Q: The target is an acylphosphatase from an unclassified Nocardioides, possibly a single domain of it: MSRAVEVKVSGEVQGVSFRWYAAQEAVRLELVGWIRNEPDGSVLGHFEGPTDAVEQMLAWCRDGSPSAHVSALAVRDVPLTDASDFRVDH

The starting nanobody, numbered sequentially along its chain, is: QVQLQESGGGLVQAGGSLRLSCAKSGRFLGLRAMGWFRQAPGKEREFVAAIIWSGGSTNYADSVKGRFTILRDKGMNTAYLQMNSLEPEDTAVYYCAANAIYDDKLGPFLFWGQGTQVTVSS

This is the structural model for those sequences.
């Protein structure tokens, strides 16, 4: 039932409030994990929870925030953690 | 989905007391904060009180300081607003609100209840 993924979001995805909008969607879906900007210009996220909620989050990431231009998603399954919240890492 | 369910509103005489409750449903872990807002007829919604979920620190609007107390019960996932020394100017719909994002700064409240009416008569 549960799934954890790490998602690398590439494109014009930094400086466009991506992390803020993604965090809102994640908590709406009752997911836990984290999201951060990467030095290479991408956004990296960890989303963990029910499989259907994780899949909805991945669908959201394809479009991203209103000002984002997502060119690629790289998704890999990762081990479940014992995370209990959703954090925006800076 | 996080759902917030308010209770405890009603009619009270000036100088009286009421206690509002707001229960969070669902299994969402990691509430960052809960708070109360109110809206009187013809006015904008205004902040009343908030509590940070983990540490319990509180913040109040100046108009309610010393009269209202926000409390939480982490085990019941419930916030309370104890309202004492009520005045007719406290008449409003009171809304429970919550934030669940851990960030450096507390962002806007994202989840809202339906509201409960409080009426304070002279």
């Amino acid at each position: 039932m549960s799934r954890a993924v790490e998602v690398k979001v590439s494109g014009e995805v930094q400086g466009v409030s991506f992390r803020w909008y993604a965090a809102q969607e994640a908590v709406r879906l009752e997911l836990v994990g984290w999201i951060r900007n990467e030095p290479d210009g991408s956004v990296l996220g960890h989303f963990e929870g029910p499989t259907d909620a994780v899949e909805q989050m991945l669908a959201w990431c394809r479009d991203g925030s209103p000002s984002a231009h997502v060119s690629a998603l790289a998704v890999r399954d990762v081990p479940l953690t014992d995370a209990s919240d959703f954090r925006v890492d800076h | 989905q996080v759902q917030l369910q308010e209770s405890g509103g009603g009619l009270v005489q000036a100088g009286g007391s009421l206690r509002l409750s707001c229960a969070k449903s669902g299994r969402f872990l990691g509430l960052r904060a809960m708070g109360w807002f109110r809206q009187a007829p013809g006015k904008e919604r205004e902040f009343v009180a908030a509590i940070i979920w983990s540490g319990g620190s509180t913040n109040y609007a100046d108009s309610v300081k010393g009269r209202f107390t926000i409390l939480r019960d982490k085990g019941m996932n419930t916030a309370y607003l104890q309202m004492n020394s009520l005045e007719p100017e406290d008449t409003a719909v009171y809304y429970c609100a919550a934030n669940a994002i851990y960030d450096d700064k507390l962002g806007p409240f994202l989840f809202w209840g339906q509201g409960t009416q409080v009426t304070v008569s002279s």

A: Every structure and binding outcome here is computed, not measured.

Q: In the first trial, does p.Leu29Phe make the binder less sticky in the prediction?

A: Yes, much less sticky. The binder's Leu29, in CDR1, rests against the target's Ser84. With phenylalanine there is no reliable docked arrangement, so the ring may be too bulky, though no contacts confirm this. The starting sequence remains the working design.

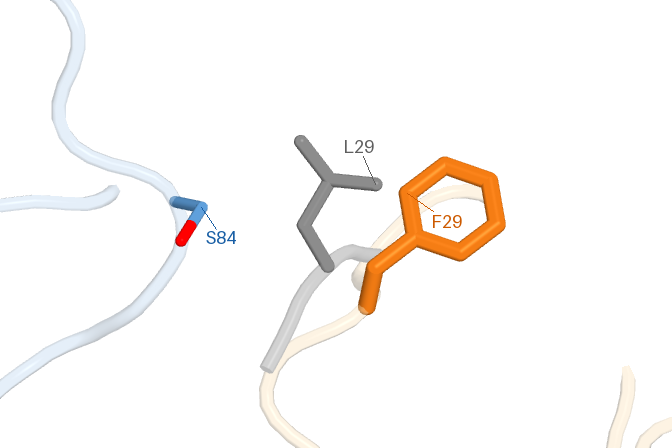
The p.Leu29Phe replacement near target Ser84, with the old side chain gray, the new one orange and target residues blue. Each close-up shows one of several predicted models, with close polar atoms joined by dashes; some don't hold up in repeat predictions, and the text doesn't count them.

Q: True or false: p.Leu29Gln with p.Ile101Trp would boost predicted affinity.

A: False; it drops steeply. Leu29 meets target Ser84, while Ile101 in CDR3 lies against the target's helical Ala23, Gln24 and Val27. The variant cannot be placed reliably, and the effects of the polar glutamine and large tryptophan cannot be separated.

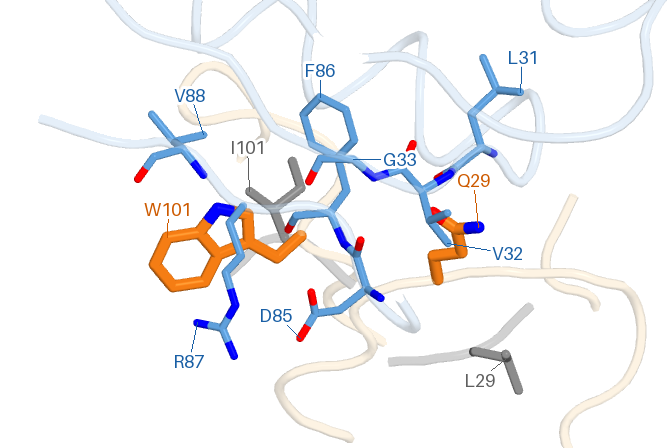
The p.Ile101Trp and p.Leu29Gln variant laid onto the earlier pose, near target Leu31 to Gly33 and Asp85 to Val88.

Q: Does p.Tyr102Ile make the modelled binder stick better?

A: No, it makes binding worse. Tyr102 in CDR3 lies against target Asp85 and Arg87, and forms backbone hydrogen bonds with the strand residues Phe86 and Val88. Isoleucine leaves the docking uncertain, perhaps because a branched side chain cannot substitute for a flat ring.

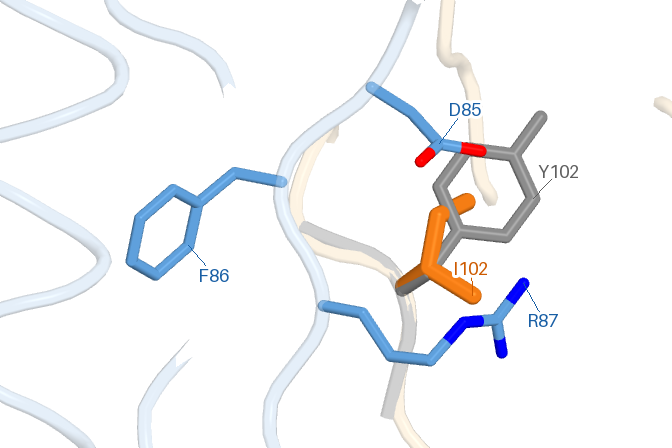
The p.Tyr102Ile replacement beside target Asp85, Phe86 and Arg87.

Q: Is p.Ser54Arg predicted to be favourable or unfavourable for binding?

A: Strongly favourable. Ser54 in CDR2 has no consistent partner, whereas arginine reaches the target's loop, hydrogen bonding to Ser84 and forming a salt bridge with Asp85. These apparently outweigh the nearby positive charge of target Arg87. The binder's Arg27 also gains contacts with target Glu30 and Pro50. This becomes the working design.

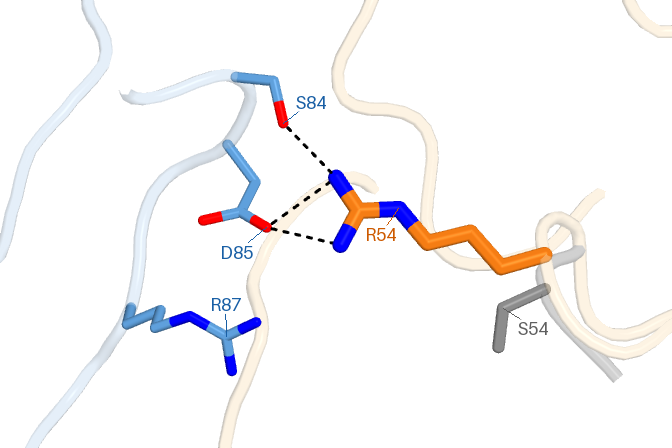
The p.Ser54Arg replacement beside target Ser84, Asp85 and Arg87.

Q: On that design, is p.Leu29Pro a predicted gain, a loss or neutral?

A: A large loss. Leu29 now only grazes target Ser84, yet proline leaves the binder without a dependable placement. So faint a contact does not explain the drop; proline's restricted backbone may disturb this version of CDR1.

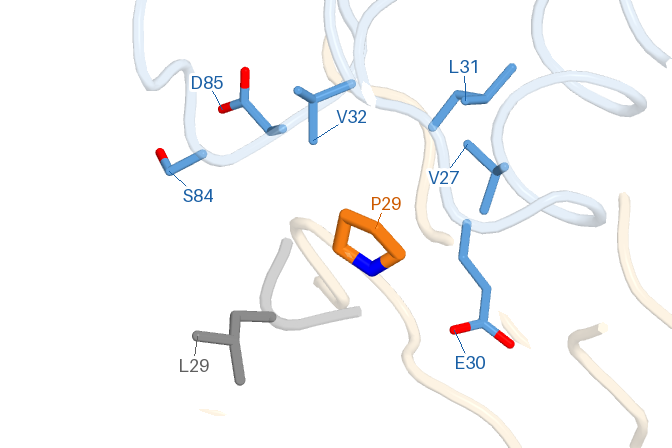
The p.Leu29Pro replacement near target Val27, Glu30 and Ser84.

Q: Would p.Leu29Pro together with p.Tyr102Phe tighten or loosen the modelled grip?

A: Loosen it greatly. Neither Leu29's light touch on target Ser84 nor Tyr102's strand pairing has a trustworthy counterpart, because the docking is unresolved. Proline alone already does this, so the trial says little about phenylalanine.

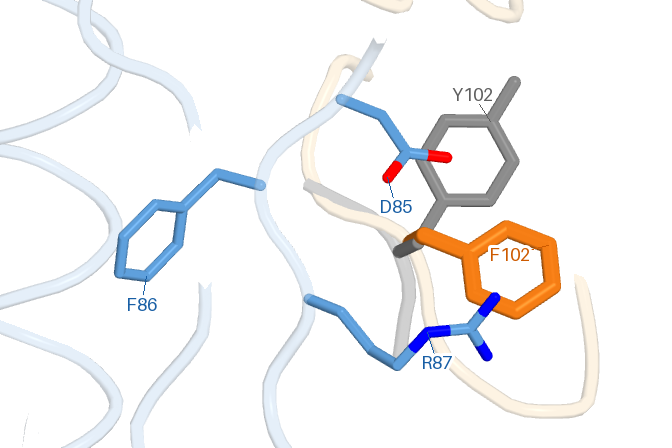
The p.Tyr102Phe replacement beside target Asp85, Phe86 and Arg87.

Q: With p.Leu110Val, is the binder expected to become less sticky?

A: Yes, far less sticky. Leu110 in CDR3 touches Trp20 and Gln24 on the target's helix, while the shorter valine reaches only Gln24. The salt bridge from binder Arg54 to target Asp85 also disappears, suggesting that the effect spreads across the interface.

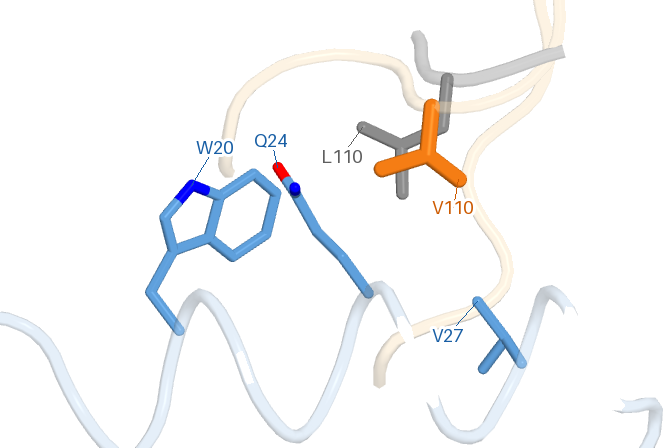
The p.Leu110Val replacement beside target Trp20, Gln24 and Val27.

Q: True or false: p.Tyr102Phe alone would raise predicted affinity.

A: False; it stays about level. Phenylalanine keeps the contacts with target Asp85 and Arg87 and the backbone bonds to Phe86 and Val88, and also leans on Phe86. Given the isoleucine result, the ring seems to matter and the hydroxyl little. The working design keeps tyrosine.

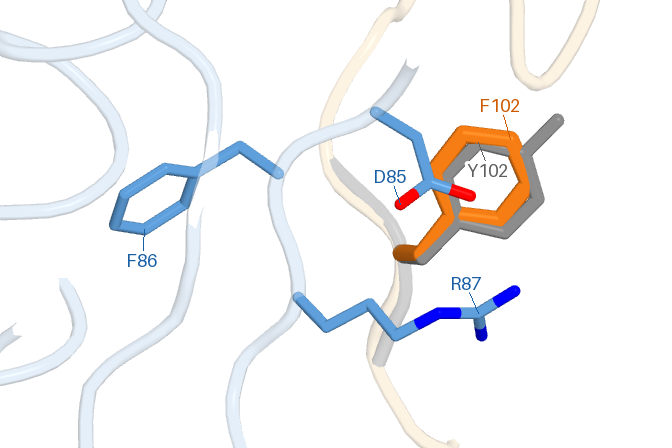
The p.Tyr102Phe replacement with target Asp85, Phe86 and Arg87.

Q: Do p.Gly30Ser and p.Leu110Ile together make the modelled binder stick better?

A: Yes, they improve binding. Gly30 in CDR1 only brushes target Ser84 and Asp85, whereas serine bonds to the Ser84 backbone through both its own backbone and its hydroxyl. Ile110 retains leucine's contacts with target Trp20 and Gln24, while binder Gln1 and Arg27 let go of target Glu30. Neither replacement can be credited alone, and both enter the working design.

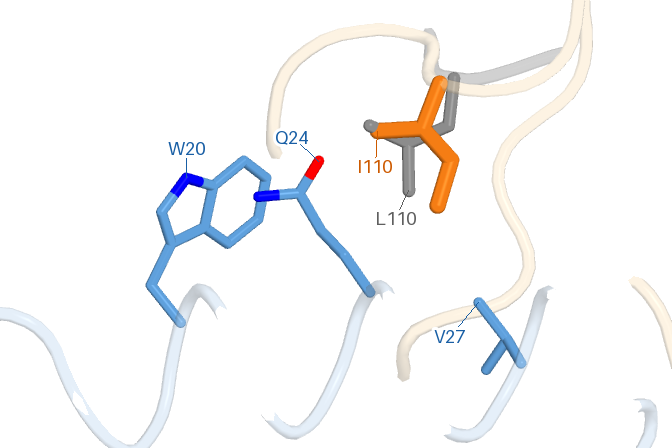
The p.Leu110Ile replacement beside target Trp20, Gln24 and Val27.

Q: State whether p.Phe28Ile is favourable or unfavourable in the prediction.

A: Neither; it looks neutral. Phe28 in CDR1 sits against target Pro50, while isoleucine skims Glu30, Val32 and Ser84. Binder Lys24 loses its salt bridge to target Glu30 too, so neither old contact seems essential. Phenylalanine stays.

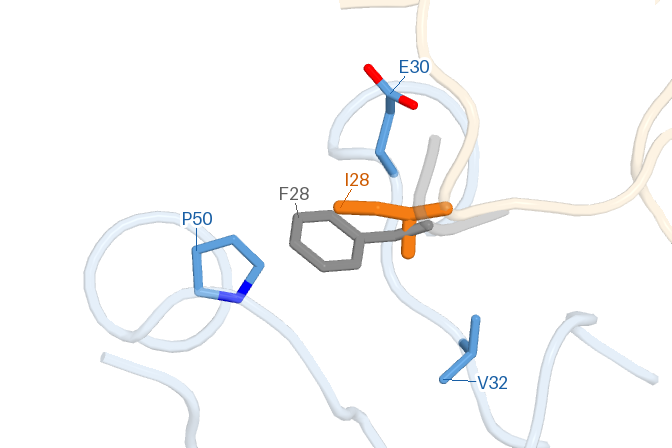
The p.Phe28Ile replacement near target Glu30, Val32 and Pro50.

Q: Label p.Ile110Val as a computed gain, loss or neutral change.

A: A large loss. Valine again keeps target Gln24 but misses Trp20. Binder Gln1 and Arg27 regain hydrogen bonds to target Glu30, while binder Lys24 loses its salt bridge there. Leucine and isoleucine each have one more carbon than valine, so size seems important at this position.

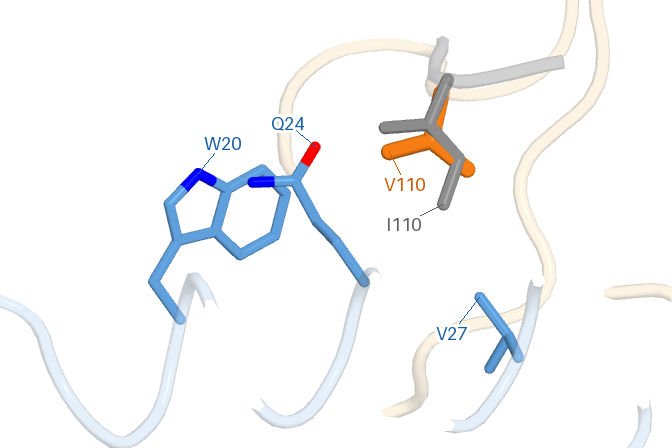
The p.Ile110Val replacement beside target Trp20, Gln24 and Val27.

Q: Would p.Ser30Tyr with p.Phe111Asp tighten or loosen the predicted grip?

A: Loosen it severely. Ser30 hydrogen bonds to target Ser84, and Phe111 in CDR3 covers target Val27 and Arg28. The variant has no credible docked position. A bulky ring at 30 or a charge beside the nonpolar valine could each be responsible.

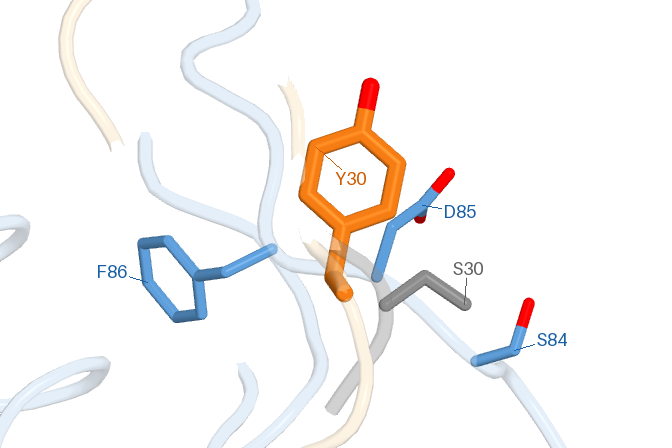
The p.Ser30Tyr replacement laid onto the earlier pose, near target Ser84, Asp85 and Phe86.

Q: On the current working design, does p.Leu29Pro make the modelled binder less sticky?

A: No, it becomes much stickier. Leu29 here touches target Val27 and Asp85, while proline settles against Val27 and Glu30. Binder Gln1 regains its bond to target Glu30 and binder Phe28 meets target Ser84, although binder Val2 and Lys24 lose their Glu30 contacts.

The only sequence differences from the earlier p.Leu29Pro trial are Ser30 and Ile110. Possibly the neighbouring serine holds CDR1 in a shape that proline suits. Pro29 joins the working design.

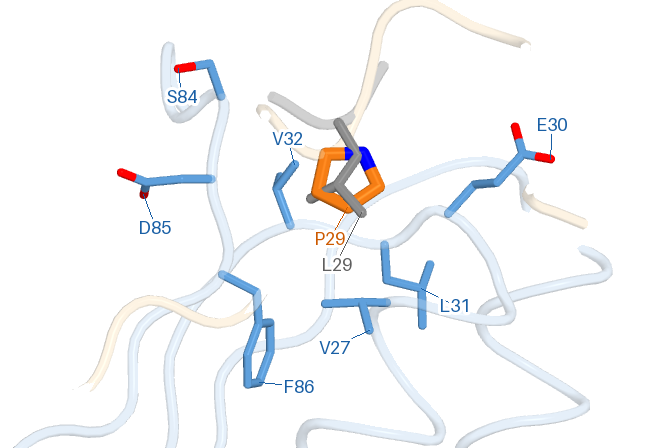
The p.Leu29Pro replacement among target Val27, Glu30, Ser84 and Asp85.

Q: True or false: p.Ser30Phe would boost computed affinity.

A: False; it falls sharply. Ser30 hydrogen bonds to both the backbone and side chain of target Ser84. Phenylalanine lies against Ser84 and Asp85 without those bonds. Nearby contacts shift as well, with binder Gln1 and Val2 leaving target Arg28 and binder Arg27 returning to target Glu30. This loop appears to prefer a small polar partner.

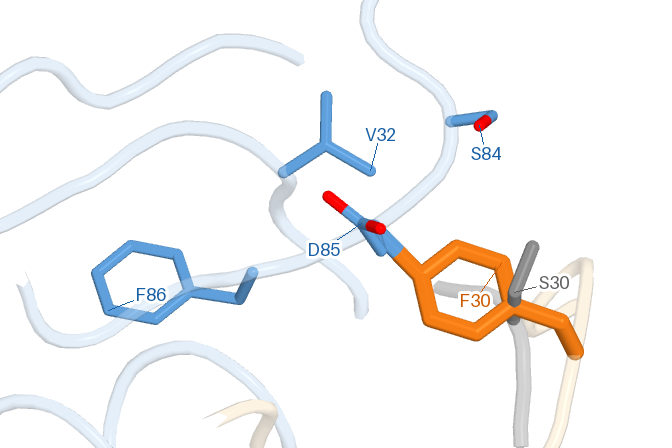
The p.Ser30Phe replacement near target Val32, Ser84 and Asp85.

Q: Is p.Phe28Tyr expected to make the binder stick better?

A: No, binding stays roughly where it is. Both rings rest on target Val32 and Ser84, and the added hydroxyl finds no bonding partner on the target. The working design is unchanged.

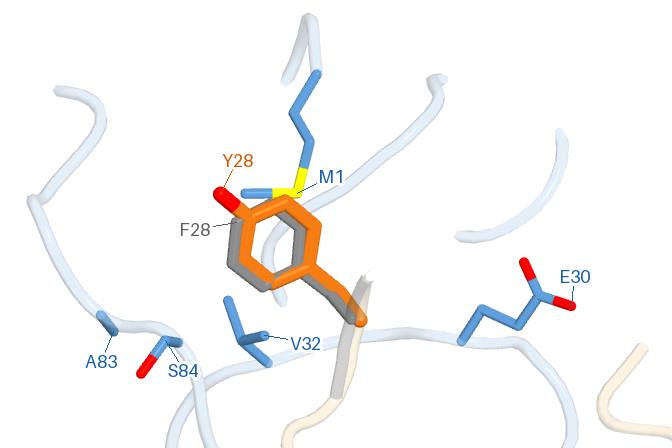
The p.Phe28Tyr replacement near target Glu30, Val32 and Ser84.

Q: Is p.Asp104Glu favourable or unfavourable for predicted binding?

A: Neither; it looks neutral. Asp104 in CDR3 just reaches the target's terminal His90. The longer glutamate makes fuller contact with the same charge, but that apparently adds little, and aspartate stays.

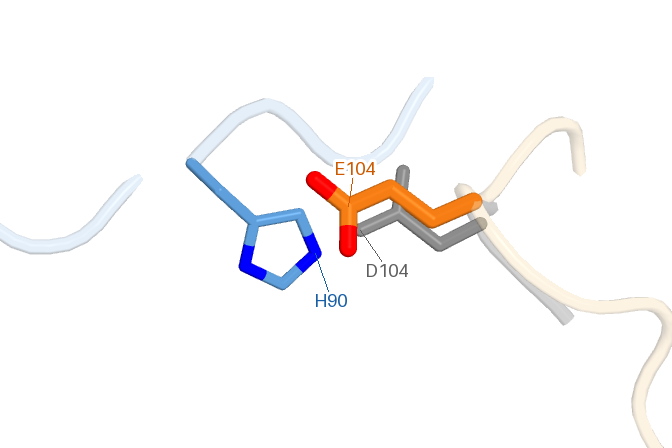
The p.Asp104Glu replacement beside target His90.

Q: Is p.Ile101Leu a gain, a loss or neutral in the prediction?

A: A large loss. Ile101 fits against target Ala23, Gln24 and Val27, and with leucine the docking becomes unreliable. The two side chains are equal in size and similarly nonpolar, so the position of the branch probably matters. Isoleucine is kept.

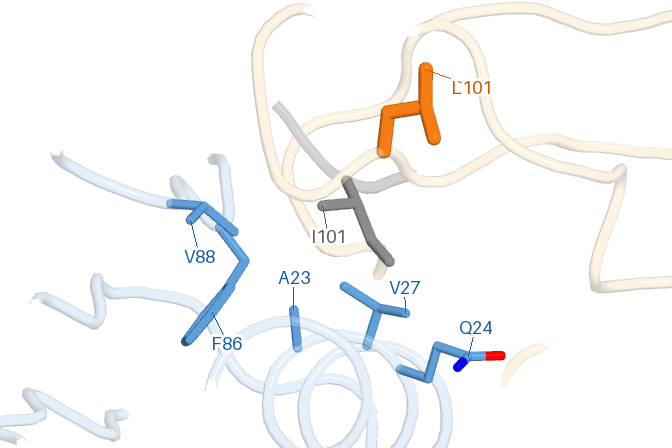
The p.Ile101Leu replacement laid onto the earlier pose, near target Ala23, Gln24, Val27, Phe86 and Val88.

Q: Which design comes out best overall?

A: The one carrying p.Leu29Pro, p.Gly30Ser, p.Ser54Arg and p.Leu110Ile. It is predicted to bind far better than the start, with a confidently modelled interface. Its sequence is: QVQLQESGGGLVQAGGSLRLSCAKSGRFPSLRAMGWFRQAPGKEREFVAAIIWRGGSTNYADSVKGRFTILRDKGMNTAYLQMNSLEPEDTAVYYCAANAIYDDKLGPFIFWGQGTQVTVSS

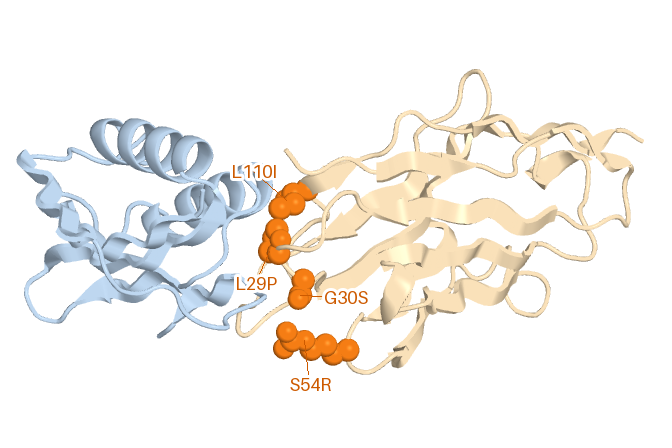
The whole final complex, with the target pale blue, the binder pale orange and side chains differing from the start as orange spheres.

Q: What does this target want from a binder?

A: Against the target's helix, from Trp20 to Arg28, the predictions favour closely fitted nonpolar side chains: isoleucine at binder position 101 and leucine or isoleucine at 110, although Ile110 touches only Gln24 in the final model. Binder Ala100, Pro108 and Phe111 complete that patch. Along the target's strand, they favour an aromatic ring at binder position 102, with backbone bonds to Phe86 and Val88.

The target's Ser84 and Asp85 loop suits polar partners: a small hydrogen-bonding serine at binder position 30 and arginine at 54 for the salt bridge. Proline at 29 is favoured only with Ser30 and Ile110 present. Binder positions 28 and 104 tolerate the replacements tried.

The predictions argue against phenylalanine at 30 or, in the starting design, at 29, and against leucine at 101, isoleucine at 102 and valine at 110.